Client: A phenylalanine in one of the target's loops stands out at this site, with several binder side chains gathered around it. The target is a bacterial ASCH domain-containing protein, and the binder is a 92-residue minibinder.

Target sequence: MILSFALTTEELLSGAKTVTRRDFAPTQLARWQAQYDKDPDKLHQAWDKVPFAGGQRIGEFRLTYRPYLERLRDMPVEDLEAEGGMVETIEEFAKLIGKNLDDEVTVIRFEKVD

Starting binder: MKRRALVALLLEKFFNEASDVVEPVLSRENGLVSSDLVDEFWAEMAKENGESVSPEQVPSSDESIRAYFREEFRRFREFLARFLARLRRRRQ

Backbone model:
């Protein structure tokens, strides 16, 4: 499957980014979960931009945990750095992605594969 | 800076919505859930359409942004239809 890392491309490539939060529909989350359950070692594609924006594959990543829903209020503070260090607080992170603290988003935990 | 982040999030949202269309359709046509076929679709789309949606091409007003993505989603559905037609011909 494909994820783009347009705002955190450098952090992905360096291996510093190990988690990403996505606003998936329930059906999309279920497909990511089903893929993990089928083959937890599958290599997924990292892109620098979405395909619509003329993005290119820049690497691969493997999930380190089954994708799950989490309220932004419950986001561990250490994830702010693991997300790429774009902001310093969970409130700033929710605002950055256009969400409220009570919103649930999909959490994808991963490691870059060289 | 804030503009770039906004555009990136809008493109990501658009990609997520399009993925919800593509993934069930290609799984049904293949008879199995196949992430490889979905990955091939996106690689082909990125290559054939090139820079069909660029951050620089996204309009600045909210009304123009909605019209822009509505048109891009229509183009996306046409591409998907062509991809499915090719896939069905290869399976005959």
């Amino acid at each position: 499957m494909i994820l783009s890392f347009a705002l955190t491309t450098e952090e992905l490539l360096s291996g510093a980014k190990t988690v990403t939060r996505r606003d998936f529909a329930p059906t999309q989350l279920a497909r990511w979960q089903a893929q993990y359950d089928k083959d937890p070692d599958k290599l997924h594609q990292a892109w620098d931009k979405v395909p619509f924006a003329g993005g290119q594959r820049i690497g691969e990543f493997r999930l380190t945990y089954r994708p799950y829903l989490e309220r932004l209020r419950d986001m561990p503070v250490e994830d702010l750095e693991a997300e790429g260090g774009m902001v310093e607080t969970i409130e700033e992170f929710a605002k950055l992605i256009g969400k409220n603290l009570d919103d649930e988003v999909t959490v994808i935990r991963f490691e870059k594969v060289d | 800076m804030k503009r770039r982040a906004l555009v990136a999030l809008l493109l990501e949202k658009f990609f997520n919505e399009a993925s919800d269309v593509v993934e069930p359709v290609l799984s049904r046509e293949n008879g199995l859930v196949s992430s490889d076929l979905v990955d091939e679709f996106w690689a082909e789309m990125a290559k054939e359409n090139g820079e069909s949606v660029s951050p620089e091409q996204v309009p600045s007003s909210d009304e123009s942004i909605r019209a822009y993505f509505r048109e891009e989603f229509r183009r996306f559905r046409e591409f998907l239809a062509r991809f499915l037609a090719r896939l069905r011909r290869r399976r005959q």

How do they meet?

Consultant: All structures and binding effects here are computed predictions, not measurements. That residue is the target's Phe52, surrounded by the binder's Phe14, Phe15, Ala18, Trp42, Met45 and Phe76. The binder's first helix also forms salt bridges, from Glu12 to target Arg22 and from Asp20 and Glu23 to target Arg31.

Client: What happens with E12R and M45F?

Consultant: Predicted binding is greatly reduced. The original Glu12 hydrogen-bonds to target Ser4 as well as pairing with Arg22, while Met45, in the second helix, lies against target Phe52. The new design cannot be placed reliably. Repulsion between arginines is plausible, but the replacements cannot be judged separately. The start remains the working design.

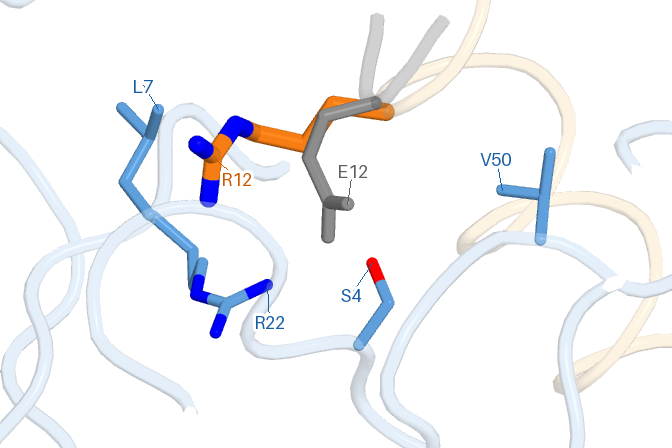
E12R beside target Ser4, Leu7, Arg22 and Val50, with the old side chain gray, the new one orange and target residues blue. The close-ups each come from a single predicted structure, whose polar contacts are dashed; the text follows the consensus of the predictions, so the two can differ.

Client: And E23Y with A43E?

Consultant: This design is superior by the score. Tyr23 gives up the salt bridge to target Arg31 but still rests against it. In the second helix, Ala43 only grazes target Trp47, whereas the longer Glu43 lies against that ring and hydrogen-bonds to target Gln45. The binder's Ser35 and Asp39 also gain contacts with target Gln35 and Ile2, respectively. Either replacement could be responsible, and both enter the working design.

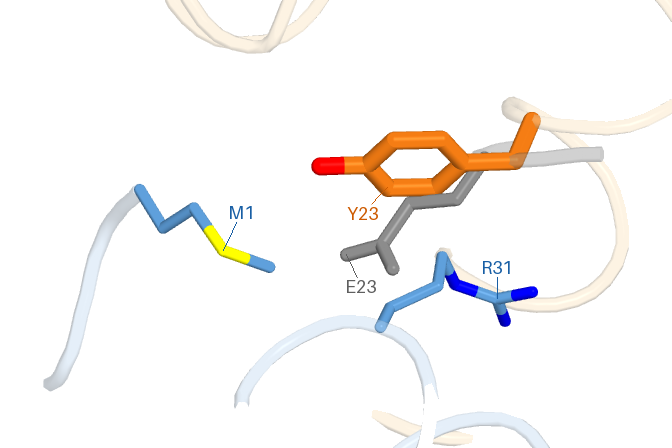
E23Y with target Met1 and Arg31.

Client: How do F15L and M45Q fare?

Consultant: They are far inferior by the score. Leu15 keeps the phenylalanine's contacts with target Ile2, Val50 and Phe52 but loses Pro51. Gln45 stays against target Phe52 and adds a hydrogen bond to its backbone. A smaller side chain and a more polar one may both cover this hydrophobic patch less well.

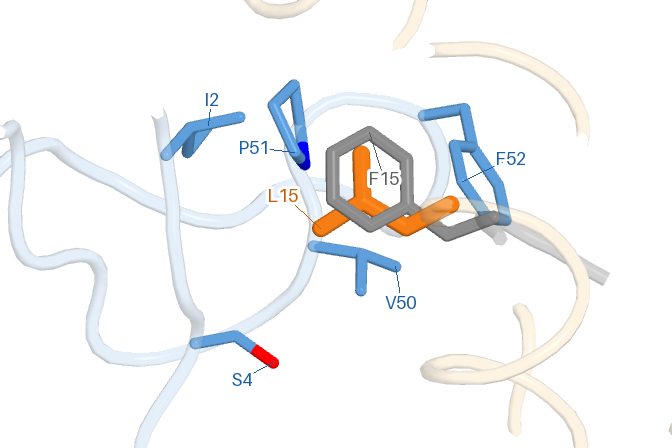
F15L among target Ile2, Val50, Pro51 and Phe52.

Client: What about A46Y and E51T?

Consultant: Predicted binding is sharply reduced. The binder's small Ala46 sits against target Trp47 and Pro51. Tyrosine keeps Trp47 but leaves Pro51 for Gly54, Gly55 and Gln56, and the binder's Asp39 and Glu43 lose some packing. Loop residue 51 goes from no steady contact to brushing target Gly54. I suspect the bulky ring disturbs the seating of the second helix.

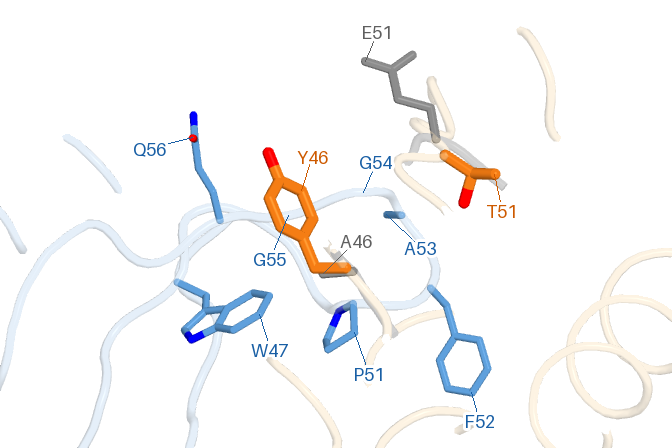
A46Y and E51T with target Trp47 and the stretch from Pro51 to Gln56.

Client: What do F15V and D39N do?

Consultant: The design is much inferior by the score, and it has no dependable bound arrangement. In the working design, Phe15 covers the target's hydrophobic patch, while Asp39 touches target Met1 and Ile2 and hydrogen-bonds to the Met1 backbone. Losing the ring, the negative charge or both could account for the result.

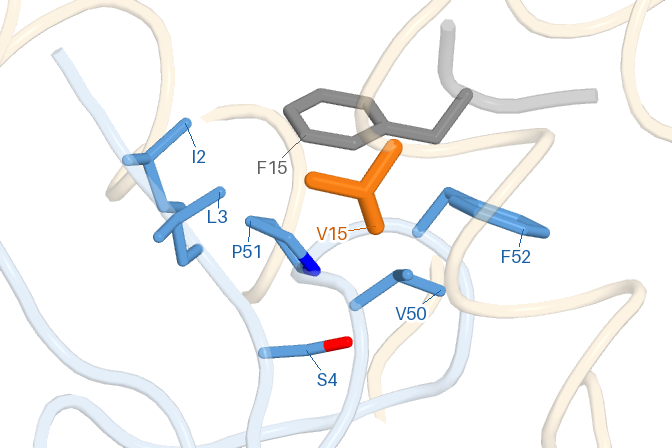
F15V with target Ile2, Val50, Pro51 and Phe52.

Client: Suppose the replacements are R4V and E43V.

Consultant: Predicted binding is essentially unchanged, so the working design stays. Arg4, early in the first helix, bonds to the backbone of target Ala6 and leans on Leu7, which valine only skims. Val43 keeps contact with target Trp47 but drops the bond to Gln45. Neither hydrogen bond appears essential.

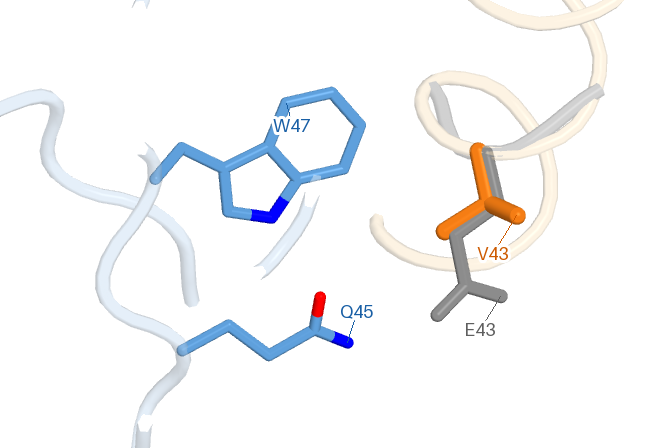
E43V with target Gln45 and Trp47.

Client: How does E12R do alongside S35N?

Consultant: That pair is far inferior by the score. Arg12 reaches the backbone of target Ser4, but puts a positive charge near target Arg22, where glutamate forms a salt bridge. Asn35 preserves serine's hydrogen bond to target Gln35 and adds contact with Lys42. The charge reversal looks the likelier cause.

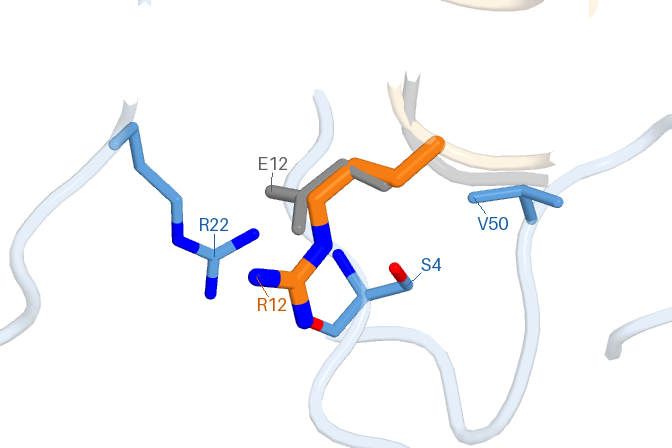
E12R with target Ser4, Arg22 and Val50.

Client: And D20S with E51Y?

Consultant: The score puts it about level with the working design, which is retained. Asp20 hydrogen-bonds to target Thr27 and pairs with Arg31, while the shorter serine makes only glancing contact there. Tyr51, in the binder's loop, just reaches target Phe52 and Ala53. This salt bridge seems dispensable, unless the tyrosine offsets its loss.

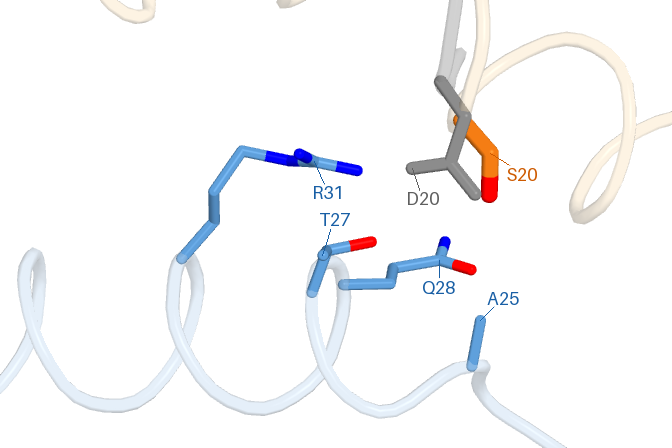
D20S with target Ala25, Thr27, Gln28 and Arg31.

Client: What comes of E12M and D39Y?

Consultant: Predicted binding is reduced. Uncharged Met12 cannot form glutamate's salt bridge and hardly meets target Arg22. Tyr39 keeps the contacts with target Met1 and Ile2 and adds Gln45. However, the binder's Glu43 loses its bond to that glutamine, and its Asp36 loses a salt bridge to target Lys42. Both replacements may cost polar interactions.

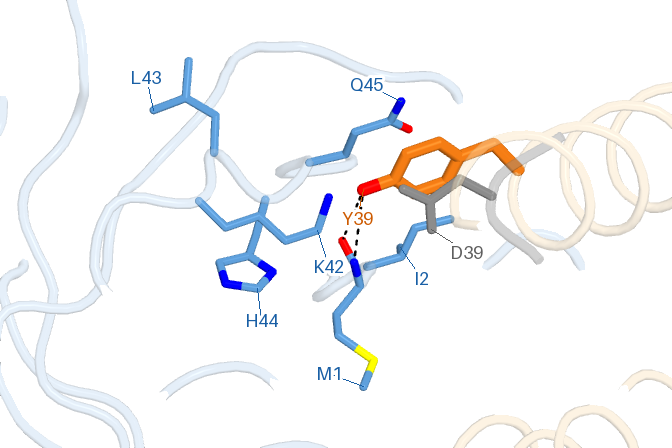
D39Y with target Met1, Ile2, Lys42 and Gln45.

Client: What if D39Y comes with L11I?

Consultant: This too is inferior by the score. The binder's Leu11 lightly touches target Val50 and Ala53, and isoleucine grazes only Val50. Tyr39 still bonds to the target's Met1 backbone, but the links from binder Ser35, Asp36 and Glu43 to target Gln35, Lys42 and Gln45 vanish, as in the previous design. That shared pattern suggests tyrosine unsettles its neighbours.

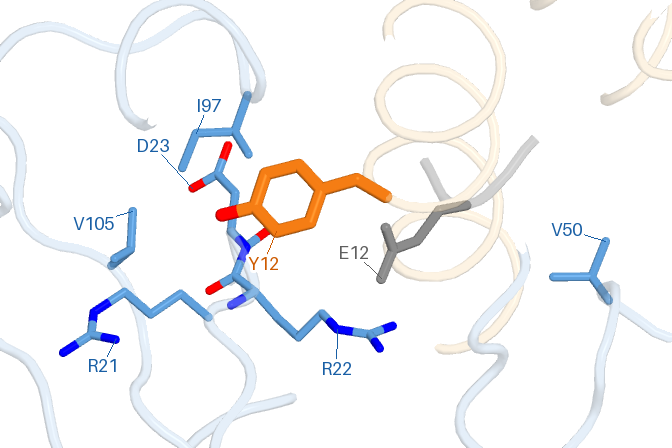
E12Y with target Arg21, Arg22, Asp23 and Val50.

Client: And E12Y with D36R?

Consultant: Predicted binding is greatly reduced, and no trustworthy placement emerges. The replacements remove the acids that pair with target Arg22 and Lys42, and Arg36 could bring a like charge toward that lysine. Lost charge complementarity is a reasonable inference, though there are no new contacts to confirm it.

Client: How about D39E and E43K?

Consultant: By the score, the design is far inferior. Glu39 keeps aspartate's charge but is longer, and it leaves target Met1 and Ile2 to bond with Gln45. Lys43 stays against target Trp47 without glutamate's bond to Gln45. The binder's Ser35 and Asp36 also lose their polar partners. Reach may matter at position 39, although the charge reversal at 43 could contribute.

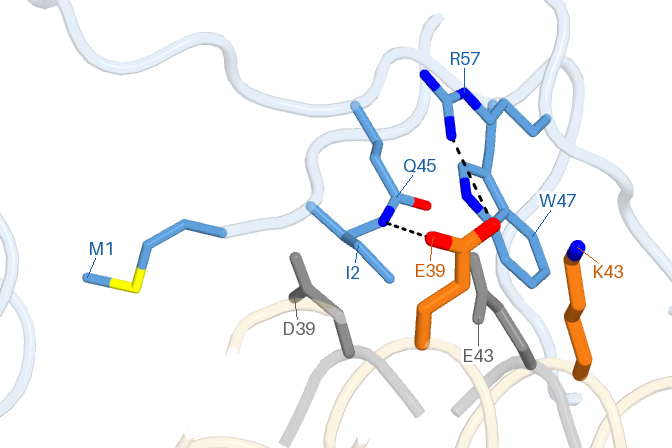
D39E and E43K with target Met1, Ile2, Gln45, Trp47 and Arg57.

Client: Returning to L11I and D39Y, which contacts change at position 39?

Consultant: In that design, with its reduced predicted binding, Tyr39 lies against target Ile2 and Gln45, whereas aspartate lies against Met1 and Ile2. Keeping the backbone hydrogen bond does not appear to be enough.

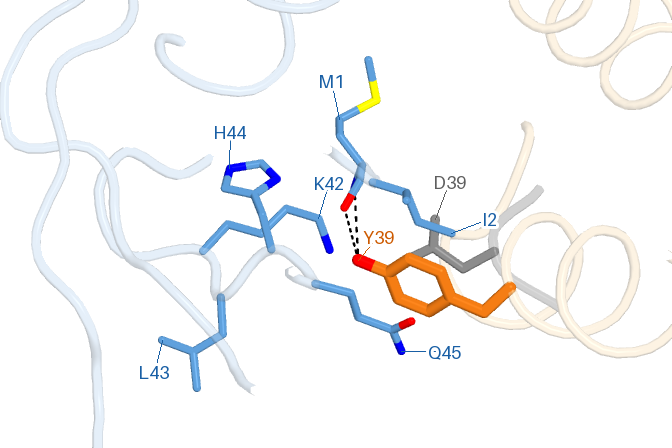
D39Y beside target Met1, Ile2 and the stretch from Lys42 to Gln45.

Client: What do N16K and D39P give?

Consultant: Predicted binding is strongly reduced. Lys16 retains asparagine's contact with target Phe24 and adds Gln28 and the Asp23 backbone. Pro39 abandons target Met1 and Ile2, touching only Gln45. Proline also lacks the backbone hydrogen that helps hold a helix together, which makes it my main suspect.

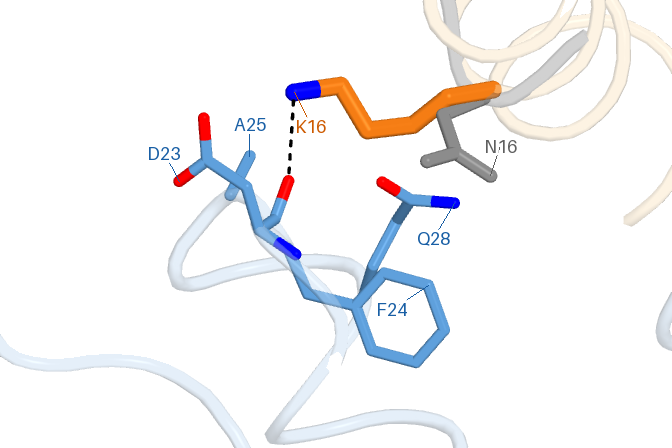
N16K with target Asp23, Phe24, Ala25 and Gln28.

Client: And A5T with E51D?

Consultant: Predicted binding is about unchanged, and neither is kept. Ala5 skims target Leu7 and Leu96, while the larger threonine settles against Leu96. Asp51 brushes target Ala53, where glutamate has no steady partner. Both positions seem peripheral.

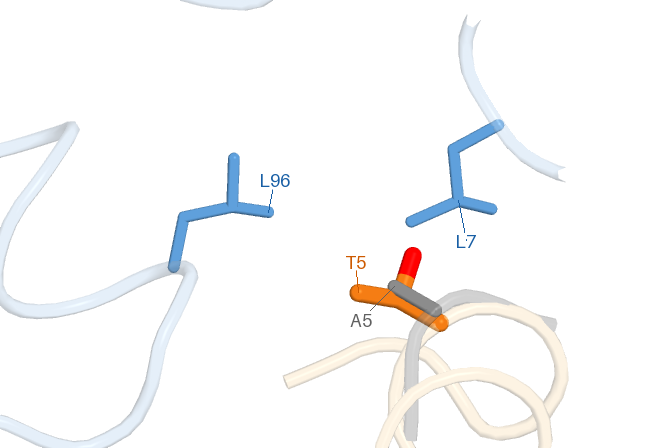
A5T with target Leu7 and Leu96.

Client: How do R4L and S19E compare?

Consultant: They roughly tie with the working design by the score, so it stands. Leu4 loses arginine's bond to the target's Ala6 backbone and most of its contact with Leu7. Glu19, like serine, only just meets target Gln28 and Arg31, and forms no salt bridge.

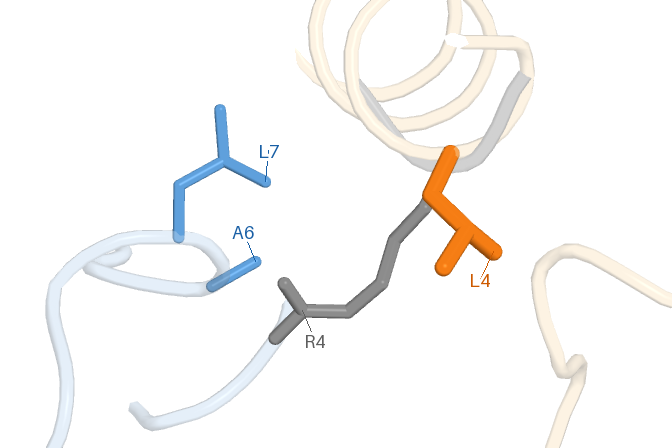
R4L with target Ala6 and Leu7.

Client: What about A18M and S54A?

Consultant: Predicted binding is improved, and both join the working design. Neither position 18 in the first helix nor position 54 in the loop holds steady contact with the target, before or after. The binder's Asn16 gains a hydrogen bond to target Gln28, but that also appears in designs that do not improve. The contacts leave this gain unexplained.

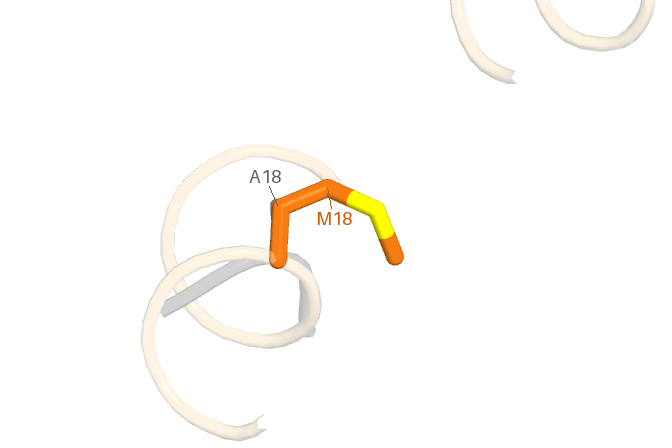
A18M, with no target residue near enough to be drawn.

Client: Which design is best overall?

Consultant: The one carrying A18M, E23Y, A43E and S54A, which is far superior to the start by the score and has a confidently predicted interface.

Its sequence: MKRRALVALLLEKFFNEMSDVVYPVLSRENGLVSSDLVDEFWEEMAKENGESVAPEQVPSSDESIRAYFREEFRRFREFLARFLARLRRRRQ

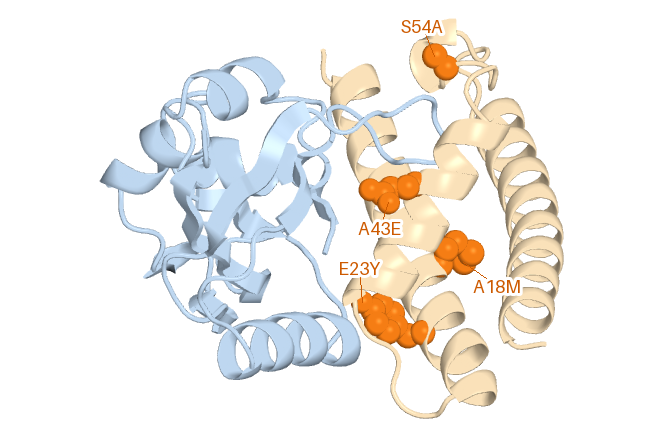
The whole final complex, with the target pale blue, the binder pale orange and side chains that differ from the start as orange spheres.

Client: So what does this target want from a binder?

Consultant: The predictions favor a hydrophobic centre, with the binder's Phe14, Phe15, Trp42 and Met45 covering target Ile2, Val50, Pro51 and Phe52, and a small Ala46 against target Trp47 and Pro51. Around it they favor well-placed acids, especially Glu12 facing target Arg22 and the short Asp39 at target Met1. Tyr23 with Glu43, and Met18 with Ala54, help as pairs, while binder positions 4, 5, 19, 20 and 51 tolerate some change.

Since replacements come in pairs, individual blame is an inference. Still, the predictions argue against removing or reversing the charge at binder position 12, shrinking the aromatic side chain at 15, replacing aspartate at 39, or putting a bulky ring at 46.